The target was an HTH arsR-type domain-containing protein from Halovivax.

Target sequence: MTGDERLRATVSALDDPTCRAILEALDEPTAAATLAERCDVSSSTVYRKLERLQRAGLVERRVVIRADFSQTVRYATTFDEISIGVDDLRAAQLAADGR

Starting binder sequence: GYFEVTERERVDPNTGRRVRVMVVEYIPDNPEGGELSGEAVLYPYDPAGTLVQVHITLSRRGGIVATKVFILPADISDRDAAKEFQAFIDEVNQ

Backbone model:
């Protein structure tokens, strides 16, 4: 994924109020069902938004395997802070022009 | 303890290239001193993509106490990878 594609994906995801609500709810690794409840959205909606957030590199999927080898899936943010400076904008523009 | 499986980008120690790999972390239930923690990283091994080279590191109180390198099928499940990791933990605990 180019720097332009990554910047566009990040901005697009942050423009979505449901994506923002999910990110706000991810103060710790959290299951999709819990996110759906906290954000008051359907399971299908939360999975679609999580896929979008994963493609943007903002969320990662974690498989938790217990001592009895049962599995659960949790999601976590990949970042503590998002910063976009002029250098980031220049790098994204150069990637777009070189396309 | 329990395991966490994620996909990460790592530098392949054999080629120096950045690759997406399965990472299995072992997290002790009690973080007090003396319990093992560890990480298994599954690197692509063969050009056909049928095998992975697994690098396990076990640590105690921040110091490495054991390592292991071995080969597994690339299509190994998350559960079976965790079972292989558990087997090494059990071996070290003997």
């Amino acid at each position: 994924m180019t720097g332009d594609e990554r910047l566009r994906a990040t901005v697009s995801a942050l423009d979505d109020p449901t994506c923002r609500a999910i990110l706000e709810a991810l103060d710790e690794p959290t299951a999709a069902a819990t996110l759906a409840e906290r954000c008051d959205v359907s399971s299908s909606t939360v999975y679609r938004k999580l896929e979008r957030l994963q493609r943007a590199g903002l969320v990662e999927r974690r498989v938790v395997i217990r001592a009895d080898f049962s599995q659960t899936v949790r999601y976590a943010t990949t970042f503590d802070e998002i910063s976009i400076g002029v250098d980031d904008l220049r790098a994204a523009q150069l990637a777009a022009d070189g396309r | 303890g329990y395991f966490e499986v994620t996909e990460r980008e790592r530098v392949d120690p054999n080629t120096g290239r950045r690759v997406r790999v399965m990472v299995v972390e072992y997290i002790p239930d009690n973080p007090e001193g003396g319990e093992l923690s560890g990480e298994a990283v599954l690197y692509p091994y063969d050009p056909a993509g049928t095998l992975v080279q697994v690098h396990i590191t076990l640590s105690r109180r921040g110091g490495i106490v054991a390592t292991k390198v071995f080969i597994l099928p690339a299509d190994i499940s998350d559960r079976d990878a965790a079972k292989e990791f558990q087997a090494f933990i059990d071996e070290v605990n003997q």

All structures and binding outcomes described here came from computer predictions, and none was measured.

## Variant 1: positions 79 and 82

Changing binder arginine 79 to valine and alanine 82 to glutamine was predicted to destabilize the complex severely. Both sit in the binder's first helix. Arg79 had lain against target Phe69 and hydrogen-bonded to its backbone, while Ala82 had nestled against target Ile65 and Phe69. The variant could not be placed reliably on the target, so its contacts were unknown. Glutamine may have crowded a spot suited to alanine's methyl group, but the two effects could not be separated.

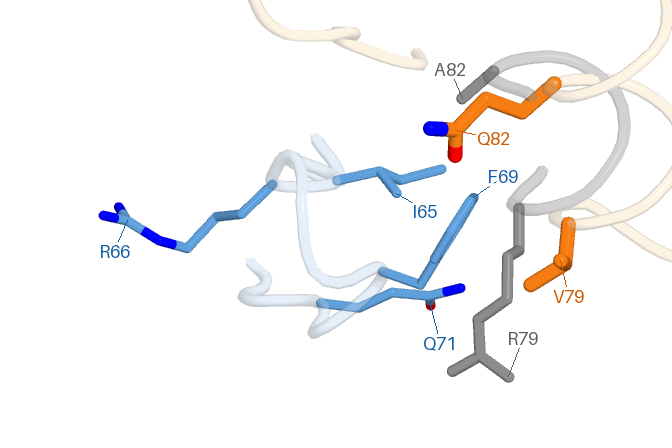
Arginine 79 to valine and alanine 82 to glutamine, with old side chains in gray, new ones in orange, and target Ile65, Arg66, Phe69 and Gln71 in blue. Each close-up shows one of several predicted models, with close polar atoms joined by dashes; some don't hold up in repeat predictions, and the text doesn't count them.

## Variant 2: positions 4 and 79

With glutamate 4 to aspartate and arginine 79 to alanine, the binder was far less likely to bind, by the model. Glu4, in the binder's first strand, had only grazed target Arg62, Val63 and Val64. No dependable arrangement emerged. Alanine may have been too short to cover target Phe69, though the aspartate could also have contributed.

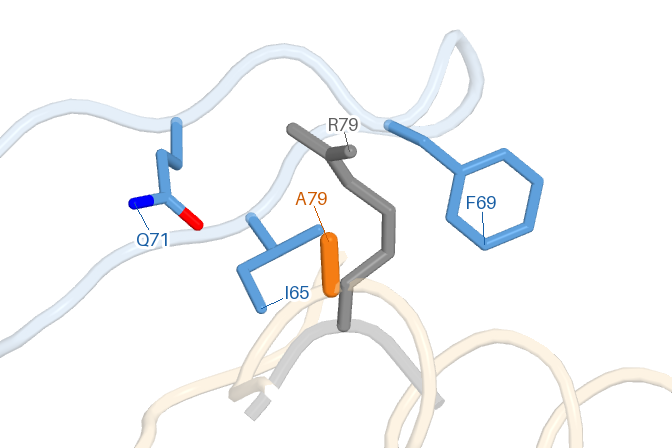
Arginine 79 to alanine, with target Ile65, Phe69 and Gln71.

## Variant 3: positions 82 and 83

Replacing alanine 82 with glycine and lysine 83 with aspartate was expected to reduce affinity sharply. Both original residues had rested against target Phe69, and Ala82 also met Ile65. The variant's position was uncertain. Glycine removes the methyl group and tends to loosen helices, while aspartate lacks the long hydrocarbon stem that lysine can lay against a ring, so either could have been responsible.

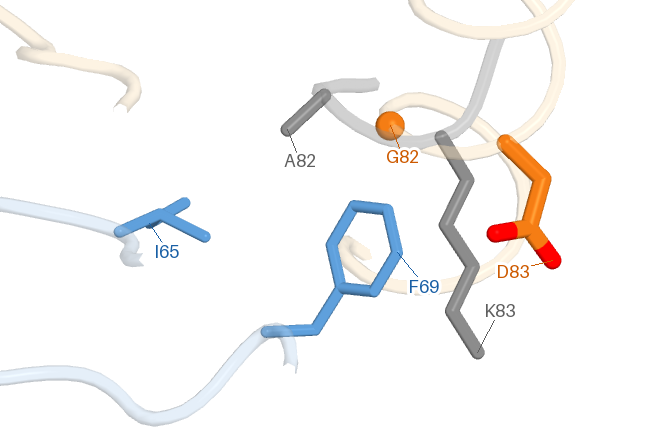
Alanine 82 to glycine and lysine 83 to aspartate, laid onto the earlier design's pose beside target Ile65 and Phe69.

## Variant 4: positions 5 and 82

A large predicted destabilization followed from valine 5 to aspartate with alanine 82 to leucine. Binder Val5 had paired with target Val63 through a backbone hydrogen bond, joining their strands. Again the model found no trustworthy placement. Aspartate favors strands much less than valine does, and leucine may have been too bulky beside target Ile65 and Phe69. The starting binder remained the working design.

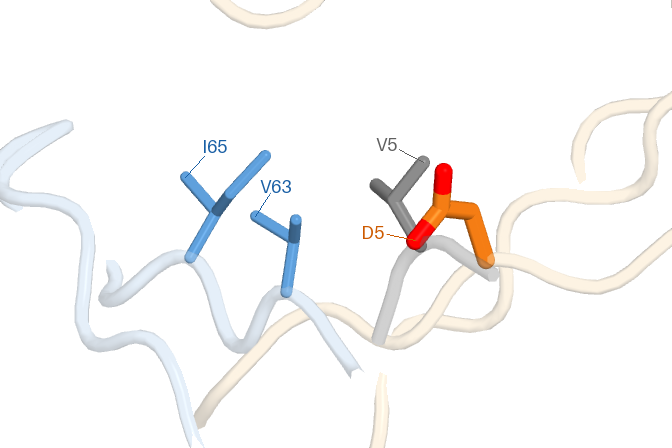
Valine 5 to aspartate, with target Val63 and Ile65.

## Variant 5: position 2

The single replacement of tyrosine 2 with arginine was predicted to stabilize the complex. Tyr2, near the start of the first strand, had leaned on target Val64, whereas arginine only brushed Val64, Ile65 and Arg66. Elsewhere, binder Val5 and Asp78 both settled against target Val63. The benefit may have come from this adjusted fit, since arginine made no firm contact itself. This variant became the working design.

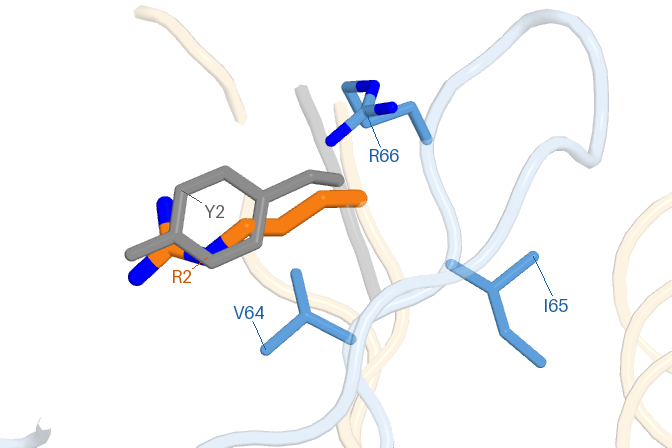
Tyrosine 2 to arginine, with target Val64, Ile65 and Arg66.

## Variant 6: positions 77 and 78

Serine 77 to aspartate, together with aspartate 78 to proline, made binding much less likely in the model. Loop residue Ser77 had had no consistent target contact, and its replacement barely reached target Gln71. In the adjoining helix, proline gave up Asp78's contact with target Val63 and only skimmed Ile65 and Gln71. Binder Arg79 gained contacts with those same residues, suggesting an altered seating of the helix, but the pair was not kept.

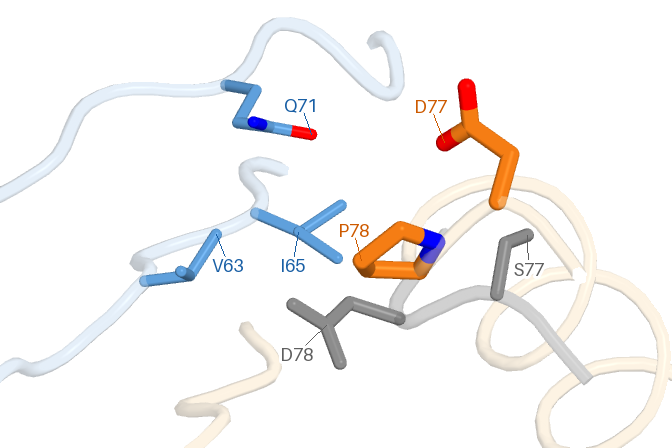
Serine 77 to aspartate and aspartate 78 to proline, with target Val63, Ile65 and Gln71.

## Variant 7: positions 4 and 22

Glutamate 4 to methionine and methionine 22 to arginine were together expected to enhance affinity. Where Glu4 had made glancing contacts, Met4 lay against target Arg62, whose hydrocarbon stem can suit a flexible nonpolar partner. Position 22, in the second strand, had no lasting target contact in either form. Binder Val5 and Asp78 lost their close fit against target Val63. Neither replacement could be credited alone, and both entered the working design.

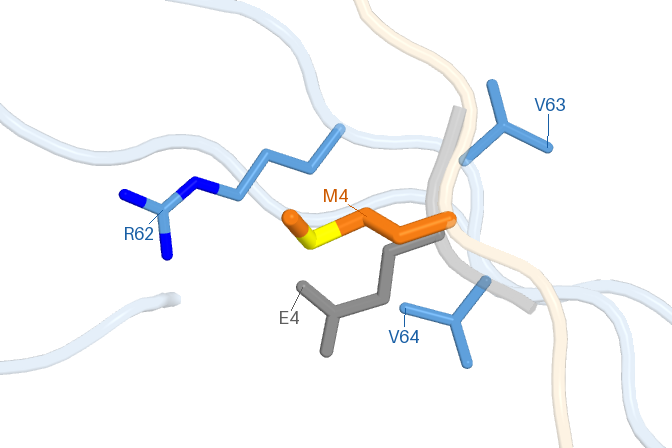
Glutamate 4 to methionine, with target Arg62, Val63 and Val64.

## Variant 8: position 78

On its own, aspartate 78 to methionine was predicted to destabilize the complex greatly. Asp78 had lightly touched target Val63 and Ile65, and methionine kept only a faint contact with Ile65. So small a difference did not explain the outcome. One possibility was that a short polar side chain better supported the beginning of the binder's helix.

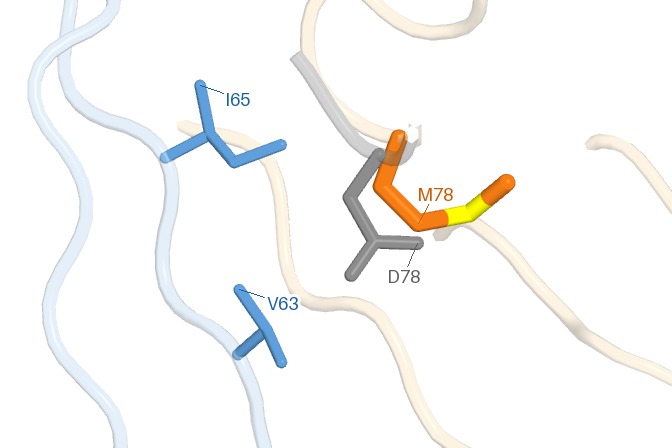
Aspartate 78 to methionine, with target Val63 and Ile65.

## Variant 9: positions 6 and 78

By the model, a binder carrying threonine 6 to tyrosine and aspartate 78 to isoleucine was far less likely to bind. Tyr6 retained threonine's contact with target Arg62, and Ile78 fitted closely against target Val63, Ile65 and Gln71. Binder Val5 also reached target Ile65, while binder Arg8 came near the similarly charged target Arg62. The added packing thus brought no net predicted benefit. Charge repulsion or the loss of a polar residue at 78 may have mattered, but the contacts left the cause unclear.

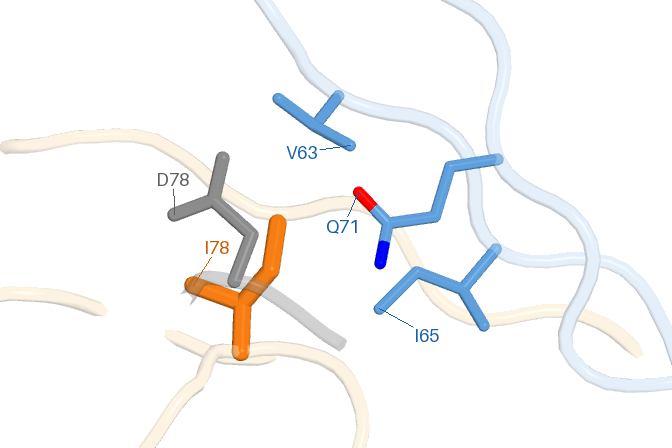
Aspartate 78 to isoleucine, with target Val63, Ile65 and Gln71.

## Variant 10: positions 4 and 33

Returning methionine 4 to glutamate while changing glycine 33 to arginine left predicted affinity about the same. Glu4 formed a salt bridge with target Arg62 in place of methionine's packing, and binder Arg8 drew close to that same positive residue. Loop position 33 made no regular target contact before or after. Target Arg62 seemed to accept either a nonpolar or an acidic partner. The working design kept Met4 and Gly33.

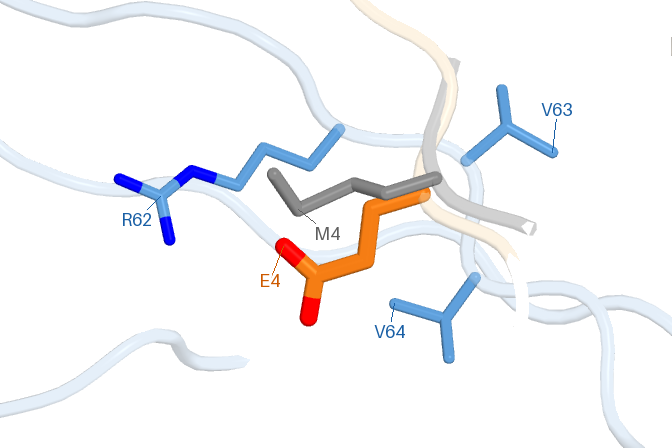
Methionine 4 to glutamate, with target Arg62, Val63 and Val64.

## Variant 11: position 79

Arginine 79 to isoleucine had little effect on the complex's predicted stability. Arginine's hydrogen bond and packing with target Phe69 disappeared, and isoleucine rested against target Gln71 instead. The hydrogen bond therefore appeared dispensable, at least when a substantial side chain supplied another contact. Arg79 stayed in the working design.

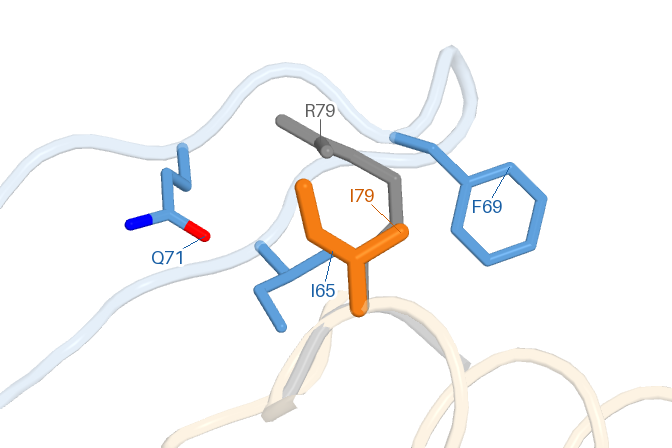
Arginine 79 to isoleucine, with target Ile65, Phe69 and Gln71.

## Variant 12: positions 8 and 82

A steep reduction in affinity was expected from arginine 8 to lysine with alanine 82 to isoleucine. Binder Arg8, in the first strand, had formed a salt bridge with target Glu60. The model could not settle on a credible complex. Lysine keeps the charge but has less reach, and branched isoleucine needs more room than alanine beside target Ile65 and Phe69, so both were plausible causes.

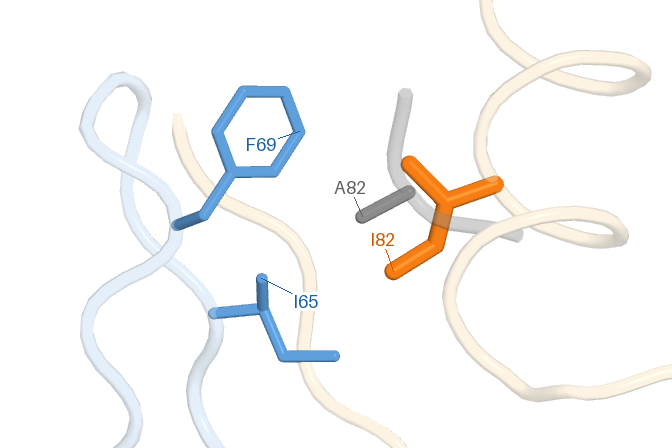
Alanine 82 to isoleucine, with target Ile65 and Phe69.

## Variant 13: positions 3 and 8

Pairing phenylalanine 3 to isoleucine with arginine 8 to lysine was predicted to be strongly destabilizing. Ile3 preserved Phe3's backbone hydrogen bond to target Ile65, and binder Met4 gained contact with target Val64. Lys8, however, scarcely reached target Glu60, and the salt bridge was gone. This suggested that positive charge alone could not substitute for arginine, although losing the aromatic ring at position 3 may also have hurt.

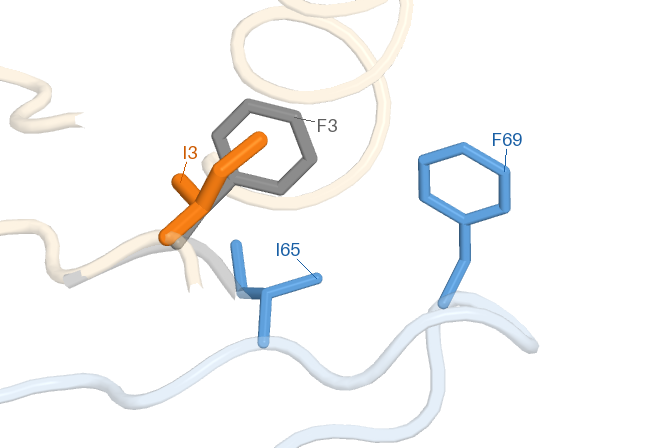
Phenylalanine 3 to isoleucine, with target Ile65 and Phe69.

## Variant 14: positions 3 and 8

When phenylalanine 3 and arginine 8 were both changed to tryptophan, modelled binding became far less likely. Trp3 kept the backbone bond and spread across target Ile65, Arg66 and Phe69. Binder Val5 gained packing with target Val63, and binder Asp78 formed a salt bridge with target Arg61. Yet Trp8 had no stable target partner, and binder Met4 and Thr6 both left target Arg62. The gains apparently could not offset loosening around target Glu60 and Arg62.

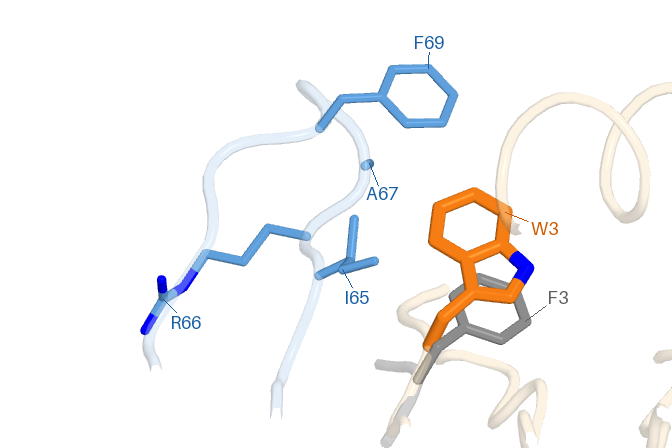
Phenylalanine 3 to tryptophan, with target Ile65, Arg66, Ala67 and Phe69.

## Variant 15: positions 78 and 79

Aspartate 78 to asparagine, combined with arginine 79 to isoleucine, was expected to enhance affinity. Asn78 remained a light contact, near target Val63, Ile65 and now Gln71. Ile79 lacked arginine's hydrogen bond but nestled among target Ile65, Phe69 and Gln71. Binder Thr6 gained contact with target Glu60, while binder Arg8 approached target Arg62.

Because Ile79 alone had been neutral, the gain seemed to require asparagine, by itself or in combination. Staying small and polar while shedding the charge may have let its neighbor sit better on the hydrophobic patch. Both replacements joined the working design.

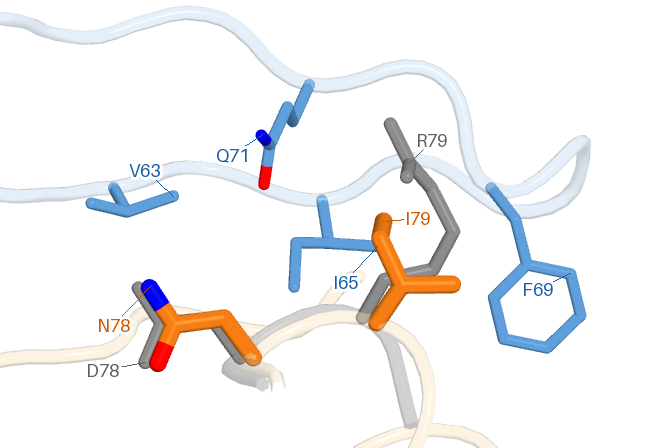
Aspartate 78 to asparagine and arginine 79 to isoleucine, with target Val63, Ile65, Phe69 and Gln71.

## Variant 16: positions 1 and 2

With glycine 1 to aspartate and arginine 2 to histidine, the binder was about as likely to bind as before, by the model. Gly1 had flanked target Arg66 and Ala67 loosely, and aspartate only grazed Ala67. His2 sat against target Val64 more firmly than arginine had. As with the original tyrosine, a ring against Val64 offered no evident advantage, and the working design was unchanged.

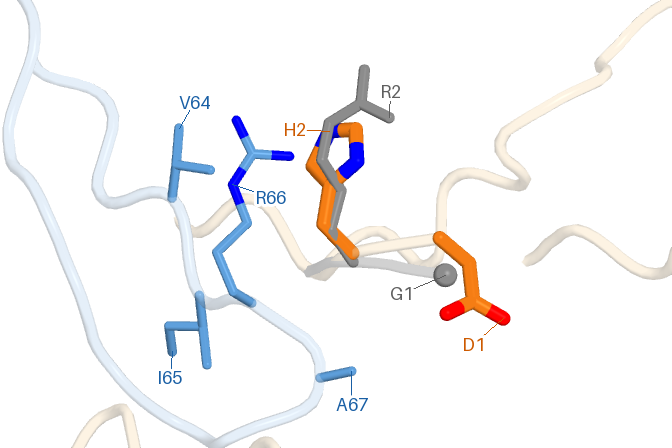
Glycine 1 to aspartate and arginine 2 to histidine, with target Val64, Ile65, Arg66 and Ala67.

## Variant 17: position 82

Alanine 82 to glutamine, this time alone, was expected to reduce affinity drastically. Glutamine retained alanine's contact with target Ile65 but lost Phe69. Binder Thr6 also parted from target Glu60, while binder Met4 gained target Val64. The longer polar side chain probably disturbed the helix's close fit, consistent with the poor predictions for earlier variants that had enlarged this residue.

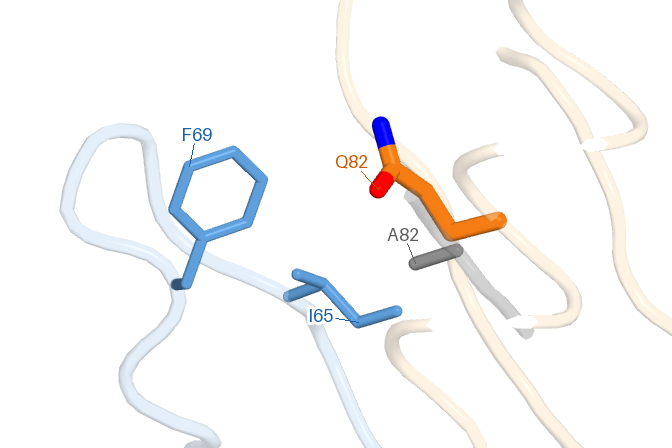
Alanine 82 to glutamine, with target Ile65 and Phe69.

## Variant 18: positions 1 and 6

The combination of glycine 1 to leucine and threonine 6 to glutamate was predicted to destabilize the complex substantially. Leu1 reached target Val64, and binder Arg2 gained a backbone hydrogen bond to target Ile65 and packing with Arg66 and Ala67. Glu6, however, lost threonine's contacts with target Glu60 and Arg62. Repulsion from Glu60 was a possible cause, though the rearranged tip could also have contributed. Neither replacement was kept.

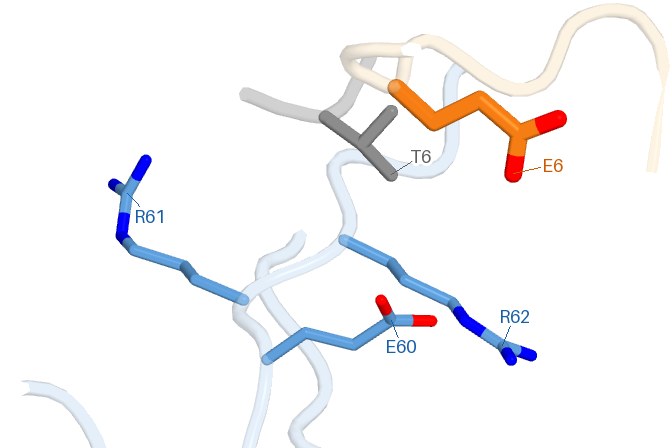
Threonine 6 to glutamate, with target Glu60, Arg61 and Arg62.

## The final design and the target's preferences

Variant 15 was the best design overall, carrying Arg2, Met4, Arg22, Asn78 and Ile79. Its interface was modelled with confidence, and it was predicted to be far more likely to bind than the starting binder.

Final binder sequence: GRFMVTERERVDPNTGRRVRVRVVEYIPDNPEGGELSGEAVLYPYDPAGTLVQVHITLSRRGGIVATKVFILPADISNIDAAKEFQAFIDEVNQ

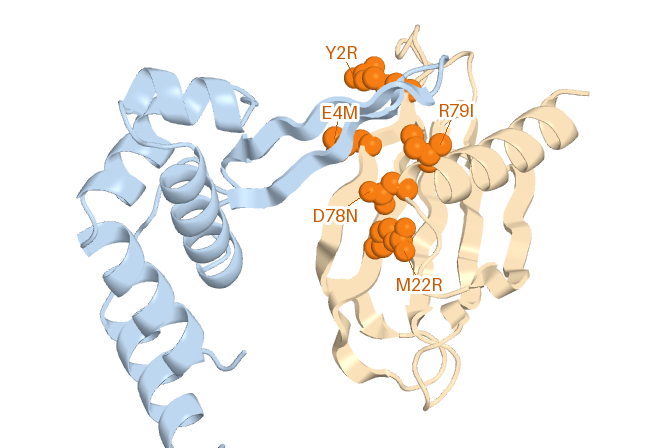
The whole final complex, with the target in pale blue, the binder in pale orange and side chains that differ from the start as orange spheres.

The predictions favored a binder strand running alongside the target's, with the backbones of binder Phe3 and Val5 bonded to target Ile65 and Val63. Along it, they favored Arg8 for the salt bridge to target Glu60 and compact Thr6 against target Glu60 and Arg62, although replacements at positions 3, 5, 6 and 8 were only tested in pairs. Methionine or glutamate at position 4 appeared to suit target Arg62, and arginine was preferred to tyrosine at position 2.

In the helix, the predictions favored covering target Ile65 and Phe69 with small Ala82 and hydrophobic Ile79, the latter next to small, polar Asn78. The long side chains of binder Lys83 and Gln86 completed the contact with Phe69. They argued against enlarging residue 82 or removing its methyl group, putting nonpolar residues at 78, and adding contacts at the strand's tip at the expense of those around target Glu60 and Arg62.